# Side-chain changes in a minibinder against a DUF3791 protein

The target was a DUF3791 domain-containing protein from Bacteroidales.

Target sequence: MDKYQTDTYKKIHFAVMAIEASARKAHLSGKEMHDRLKRQDLIHKRLFRYYEQLHTQSLEWVTDDTIETLHNWEQEEKESKVC

Starting binder sequence: SNDGKRYRVRFRANGKVRILEFTDKKDAILQKILIIASGSSPSAKKVRRLVRKAAKKMTESQASVMLLAYEENAEALPPDDPEAEVELEELEPV

The two are predicted to dock like this:
């Protein structure tokens, strides 16, 4: 029970660090960056799902990956709506 | 202005509705995080300690993002503990 809760904490703390660093680099508030990432489901599908692989990388690498992935998925969404 | 604003955290513990009020928004955010992260379980000492330690170093913005991330994690999984449901309200001055 406590182990599951601490494992969840580790994933969430990692995501907060990545979101805040990404927000700073993109000149957004933490809330704005979070909301954009949430709309693309990037927090679950990338930051949580690949926690084991991502948390071993530098914060700078994760930040660049997060911003690049966000831009790519937002572009895919725009192209899909235009048809 | 912001003078006199209060923040209410409402949650259910042991079948009873509990309400805590704060004058500091970060403290209310922290309380909600603690409830979601640990539920009502007294055995969750380690995660509560980790959250409190991290919150001392966090800005209000970082704490808000952590709360949002905990809420999303809870939404993605079926609730194991319905007592982990918690609401945070901002109350205007009377």
């Amino acid at each position: 029970m406590d182990k599951y809760q601490t494992d969840t904490y580790k994933k969430i703390h990692f995501a907060v660090m990545a979101i805040e660093a990404s927000a700073r680099k993109a000149h957004l508030s933490g809330k704005e960056m979070h909301d954009r990432l949430k709309r693309q489901d990037l927090i679950h599908k990338r930051l949580f799902r690949y926690y084991e692989q991502l948390h071993t990388q530098s914060l700078e690498w994760v930040t660049d990956d997060t911003i690049e992935t966000l831009h790519n998925w937002e572009q895919e969404e725009k192209e899909s709506k235009v048809c | 202005s912001n003078d006199g604003k209060r923040y209410r955290v409402r949650f259910r513990a042991n079948g009873k509705v509990r309400i805590l009020e704060f004058t500091d928004k970060k403290d209310a955010i922290l309380q909600k995080i603690l409830i979601i992260a640990s539920g009502s379980s007294p055995s969750a000492k380690k995660v509560r300690r980790l959250v409190r330690k991290a919150a001392k170093k966090m800005t209000e913005s970082q704490a808000s993002v952590m709360l949002l991330a905990y809420e999303e994690n809870a939404e993605a999984l079926p609730p194991d503990d319905p007592e982990a449901e918690v609401e945070l309200e901002e109350l205007e001055p009377v």

All structures and changes in binding were computed, and none was measured.

## A37S, M58F and E72Y

The first mutant combined A37S and M58F, at binder loop positions that only grazed the target, with E72Y in helix 3. Glu72 had hydrogen-bonded to target His34 and rested against target Lys38. Predicted affinity decreased sharply from that of the starting design, which remained the reference. No reliable binding pose emerged, and the loss could not be assigned to any one mutation.

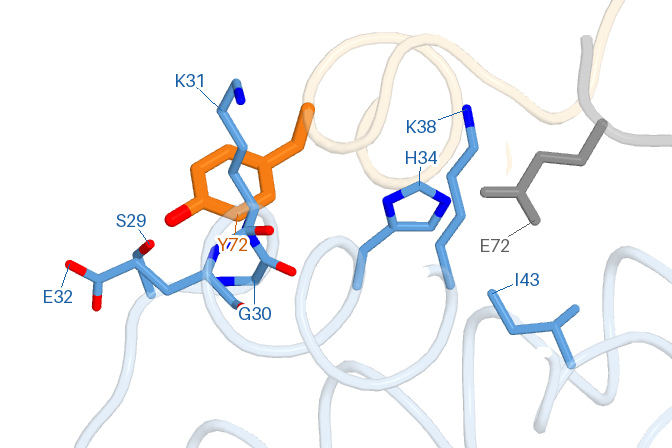
E72Y overlaid on the reference pose, with the old side chain in gray, the new one in orange and target residues, including His34 and Lys38, in blue. The close-ups each come from a single predicted structure, whose polar contacts are dashed; only those that persist from model to model count as bonds in the text.

## L50P

Leu50, in the binder's helix 2, lay against target Tyr9. Replacing it with proline was predicted to be severely damaging, and the binder could not be placed with confidence. Proline lacks a backbone amide hydrogen, so it probably disturbed the helix as well as removing the leucine's contact.

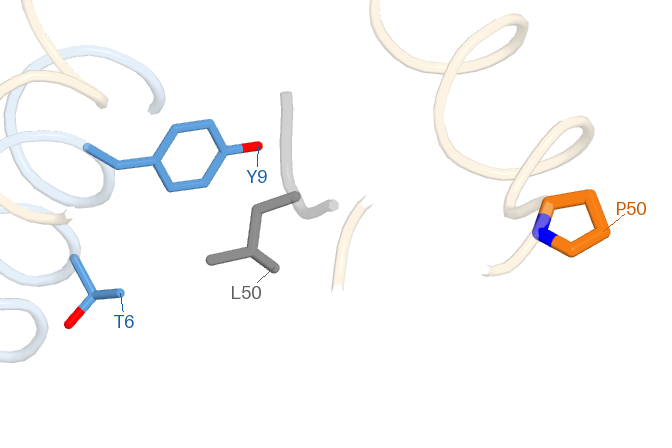
L50P overlaid on the reference pose beside target Thr6 and Tyr9.

## Y70F

Y70F removed the hydroxyl from a binder tyrosine in helix 3 that touched target Ile12. The mutant ranked far worse than the starting design. Its pose was uncertain, leaving no contacts to explain so large an effect from so small a change.

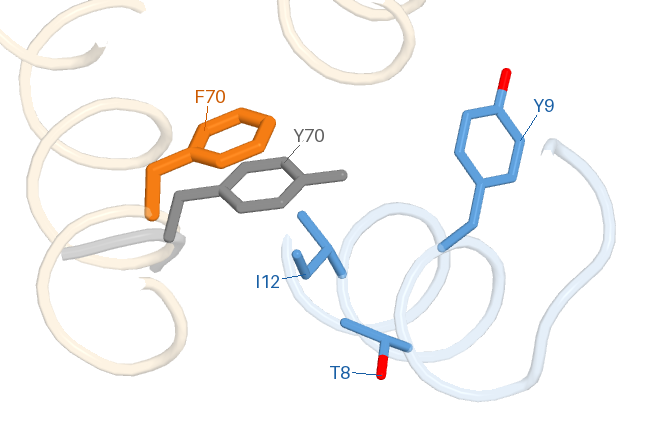
Y70F beside target Thr8, Tyr9 and Ile12.

## V47S, L68Q and A69F

V47S and L68Q made the binder residues touching target Gln5 and His34 polar, while A69F enlarged an alanine that scarcely reached target Ile12 and His34. The modelled interaction became much weaker, with no dependable pose. Lost hydrophobic contact and added bulk were both plausible causes.

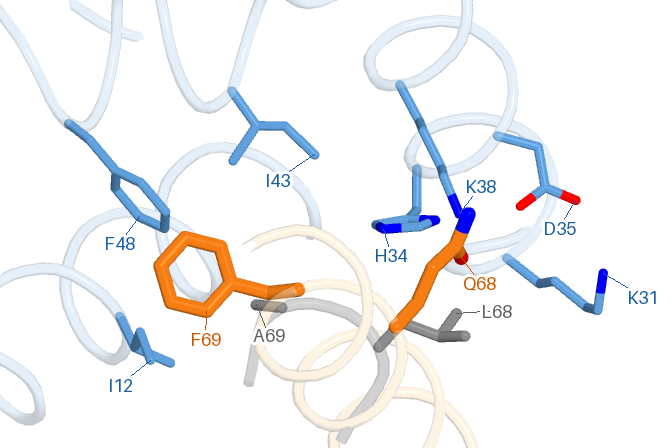
A69F and L68Q overlaid on the reference pose near target Ile12, His34 and Ile43.

## A37I, V51L and V65A

A37I enlarged a binder loop residue near target Gln5, and V51L lengthened a helix 2 residue on target Tyr9. V65A trimmed a helix 3 valine that met target Val16, Ile19 and Gly30. Together they greatly decreased predicted affinity, and the starting design stayed the reference. The pose was unreliable. Lost packing at binder position 65 may have contributed, but that mutation was not tested alone.

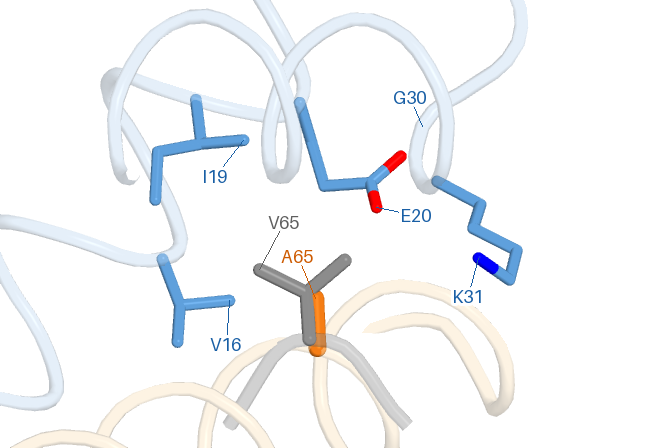
V65A beside target Val16, Ile19 and Gly30.

## L68D, A69L and L77F

L68D put a charge on the binder residue lying against target His34. A69L extended the neighbouring alanine, and L77F altered a loop residue that just brushed target Tyr4. This mutant ranked far better and became the reference, carrying all three mutations forward.

Binder Leu69 reached target Ile12, Ala15, His34 and Ile43, Phe77 settled on target Gln5 and Thr8, and Asp68 stayed against target His34. The backbone of binder Ala76 also gained a hydrogen bond to target Gln5. Better filling of a mostly hydrophobic patch and firmer loop packing probably helped, although their shares could not be separated.

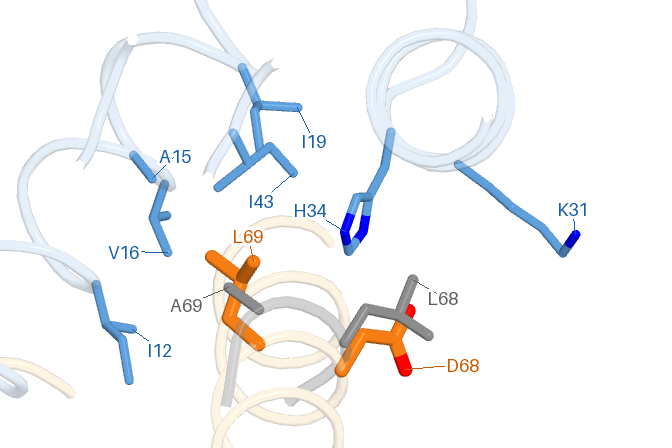
A69L and L68D with target Ile12, Ala15, His34 and Ile43.

## L50F

L50F placed an aromatic ring where the binder's leucine met target Tyr9. Predicted affinity decreased relative to the new reference. Phe50 touched target Tyr9 and His13, and binder Tyr70 and Phe77 also reached that tyrosine, but binder Val51 lost contact with it. The larger ring may have rearranged packing that suited leucine, so the added contacts brought no net benefit.

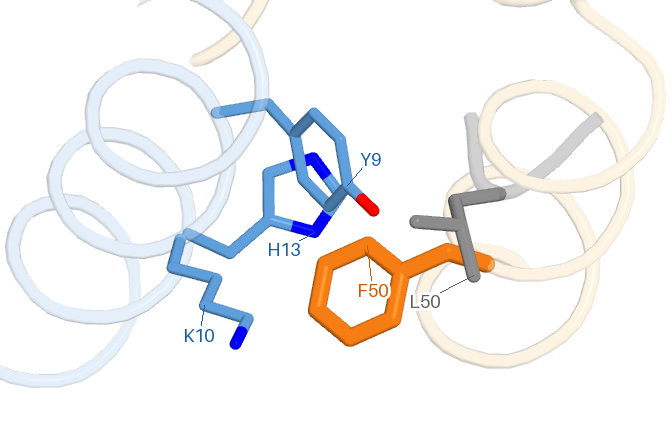
L50F beside target Tyr9, Lys10 and His13.

## L69A, E72K and A76E

Along the binder's helix 3, L69A shortened the leucine in the hydrophobic patch, and E72K reversed a charge that had paired with target Lys38. A76E added a charge where alanine fitted against target Tyr4 and Thr8. The combination was predicted to be highly damaging.

The binder shifted. Its Ala69 touched only target Ile12, Lys72 formed a salt bridge with target Asp41, and Glu76 hydrogen-bonded to target His44. Meanwhile, binder Asn73 lost its bond to that histidine, and Phe77 left target Gln5 and Thr8. The new polar contacts apparently could not make up for the lost packing.

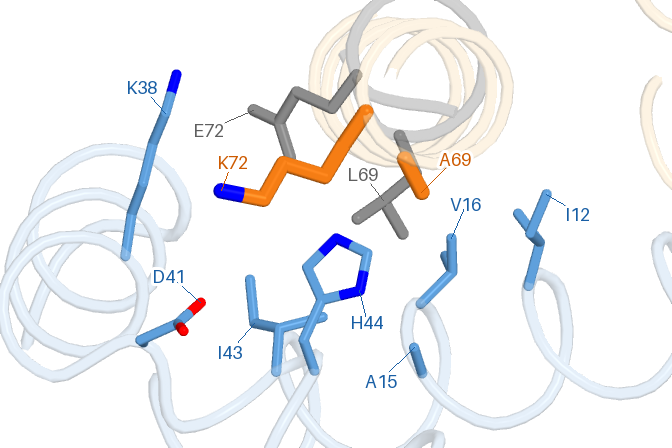
L69A and E72K with target Ile12, Lys38, Asp41 and His44.

## Y70F again

Y70F was tried again in the current reference, where binder Tyr70 still touched target Ile12. This time predicted affinity increased, and the mutant became the reference. Phe70 contacted target Tyr9 as well as Ile12, and binder Met66 regained an earlier contact with target His13.

The same mutation had ranked far worse in the starting design. Perhaps losing the hydroxyl allowed closer packing only once nearby residues held helix 3 in place. A result in one background was a poor guide to another.

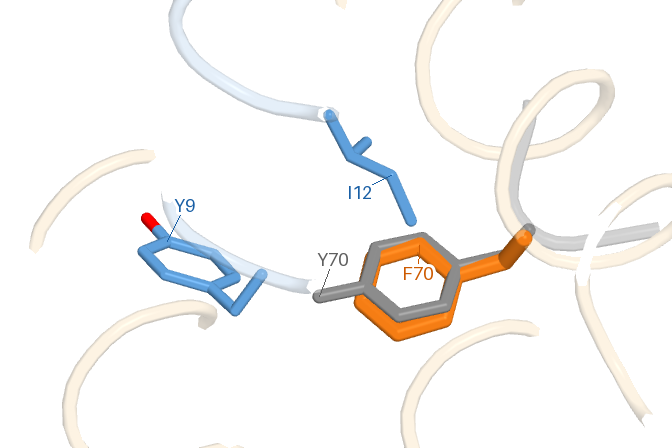
Y70F with target Tyr9 and Ile12.

## M66K

Binder Met66 lay across target His13 and Val16, and M66K gave it a charged replacement of similar length. The modelled interaction weakened greatly. Lys66 kept contact with target Val16 and hydrogen-bonded to target Tyr9, but the binder's helix 2 lost hydrogen bonds to target Asp2 and Gln5. The cost of partly burying a charge probably outweighed the new bond.

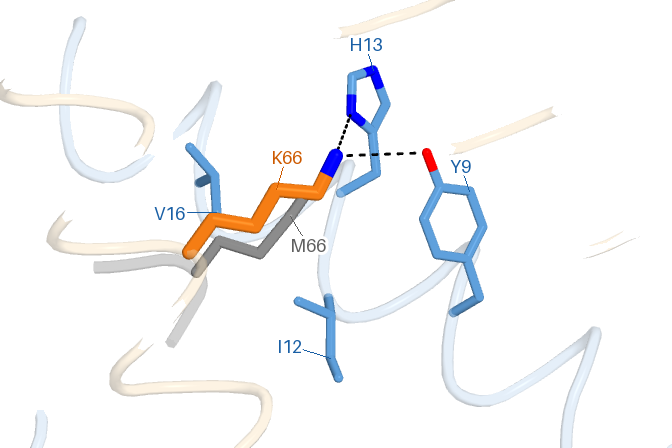
M66K among target Tyr9, Ile12, His13 and Val16.

## V47T

V47T exchanged a methyl group for a hydroxyl on a binder helix 2 residue nestled against target Gln5, Thr6 and Tyr9. The mutant ranked worse. Thr47 made no persistent target contact, and binder Ser43 and Ala44 lost hydrogen bonds to target Asp2 and Gln5, respectively. Since valine and threonine are similar in shape, valine's nonpolar surface was probably what kept this stretch of helix seated.

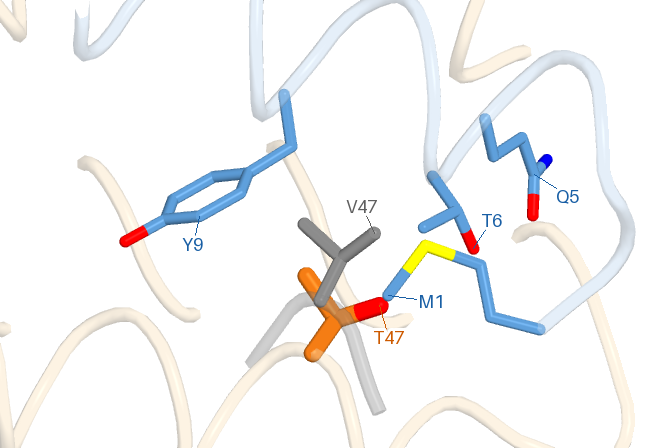
V47T beside target Gln5, Thr6 and Tyr9.

## F77Y

F77Y added a hydroxyl to the binder ring resting on target Gln5 and Thr8. It was predicted to be tolerated, with no clear gain, so the reference kept Phe77. Tyr77 preserved the packing and hydrogen-bonded to the target backbone at Gln5 and Tyr9, while binder Ser43 lost its bond to target Asp2. These changes may have roughly cancelled.

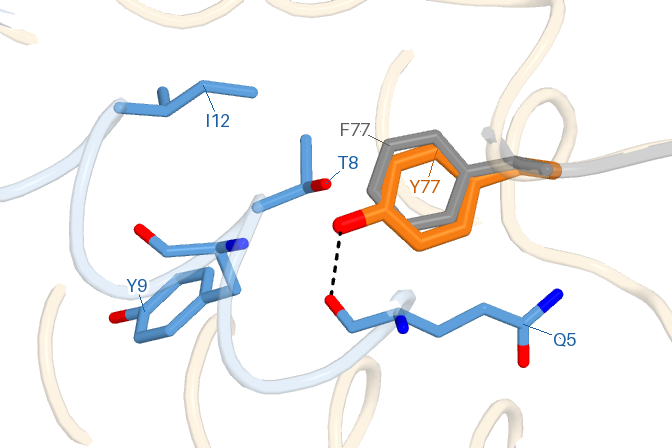
F77Y with target Gln5, Thr8 and Tyr9.

## D68L

D68L put the starting leucine back where binder Asp68 touched target His34. The mutation was predicted to be advantageous, and this mutant became the reference.

Leu68 kept that contact, binder Val65 gained target Glu20 and Gly30, and binder Leu69 gained target Val16. Both neighbours left target His34, and binder Glu72 lost its salt bridge to target Lys38. Leucine may have suited the histidine ring better and let the helix settle differently. The result also suggested that the earlier triple mutant had ranked better despite L68D.

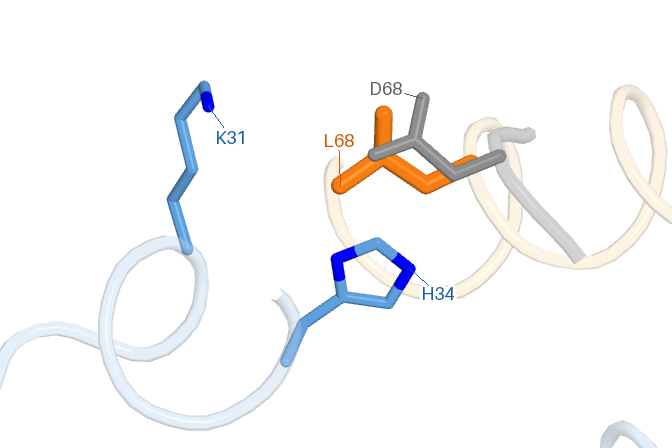
D68L beside target Lys31 and His34.

## S43T

S43T added a methyl group to a serine in the binder's helix 2 that hydrogen-bonded to target Gln5 and the backbone of target Asp2. Predicted affinity was essentially unchanged, and the reference kept serine. Thr43 retained the bond to target Gln5 and still leaned on target Asp2, but no longer bonded to its backbone. That one hydrogen bond seemed dispensable.

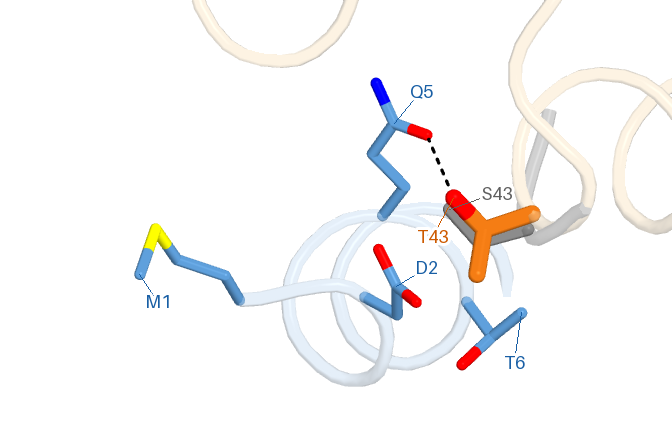
S43T beside target Asp2 and Gln5.

## L69F

Binder Leu69 now sat among target Ile12, Ala15, Val16, Ile19 and Ile43. With phenylalanine in its place, predicted affinity decreased steeply. Phe69 kept these partners and added target His34 and Phe48, but binder Asn73 lost its hydrogen bond to target His44 and its packing against target Phe48. The ring was probably too bulky to fit without displacing its neighbours.

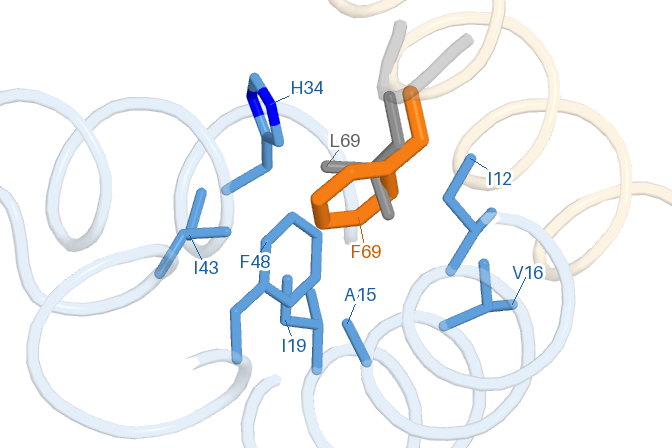
L69F among target Ile12, Val16, His34, Ile43 and Phe48.

## S43Q

S43Q put a longer polar side chain where the binder's serine bonded to target Asp2 and Gln5. The mutant ranked about level with the reference and was not carried forward. Gln43 hydrogen-bonded to the backbone of target Asp2 and lay against target Asp2, Lys3 and Gln5. The broader contact may have offset the missing bond to target Gln5.

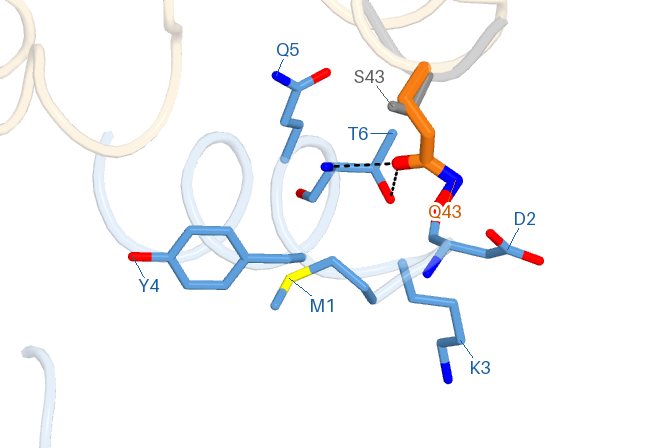
S43Q beside target Asp2, Lys3 and Gln5.

## The final design

The best-ranked design was the reference reached with D68L. It differed from the start by A69L, Y70F and L77F, ranked far better, and had a confidently predicted interface.

Final binder sequence: SNDGKRYRVRFRANGKVRILEFTDKKDAILQKILIIASGSSPSAKKVRRLVRKAAKKMTESQASVMLLLFEENAEAFPPDDPEAEVELEELEPV

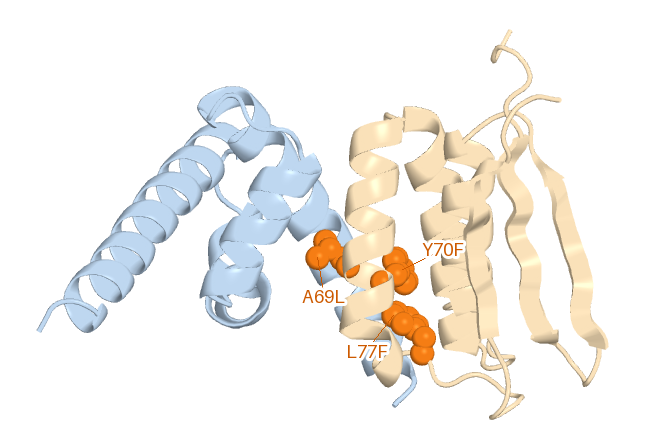
The final complex, with the target in pale blue, the binder in pale orange and the side chains changed by A69L, Y70F and L77F as orange spheres.

## What the predictions favored

The predictions favored well-fitted nonpolar side chains along the target's helices. In binder helix 3, Val65, Met66, Leu69 and Phe70 covered the surface from target Tyr9 to Ile19. Leucine suited position 69, phenylalanine helped at 70 only in the later background, and leucine outranked aspartate at 68, against target His34. In binder helix 2, Val47, Leu50 and Val51 gathered around target Tyr9.

Around this core, binder Glu72 and Asn73 hydrogen-bonded to target His34 and His44, respectively. Binder position 77 accepted phenylalanine or tyrosine, and position 43 accepted serine, threonine or glutamine.

The predictions argued against giving the binder a polar side chain at 47, lysine at 66, proline at 50, or phenylalanine at 50 or 69. Extra contacts were a poor trade when the bulk that made them displaced neighbouring residues.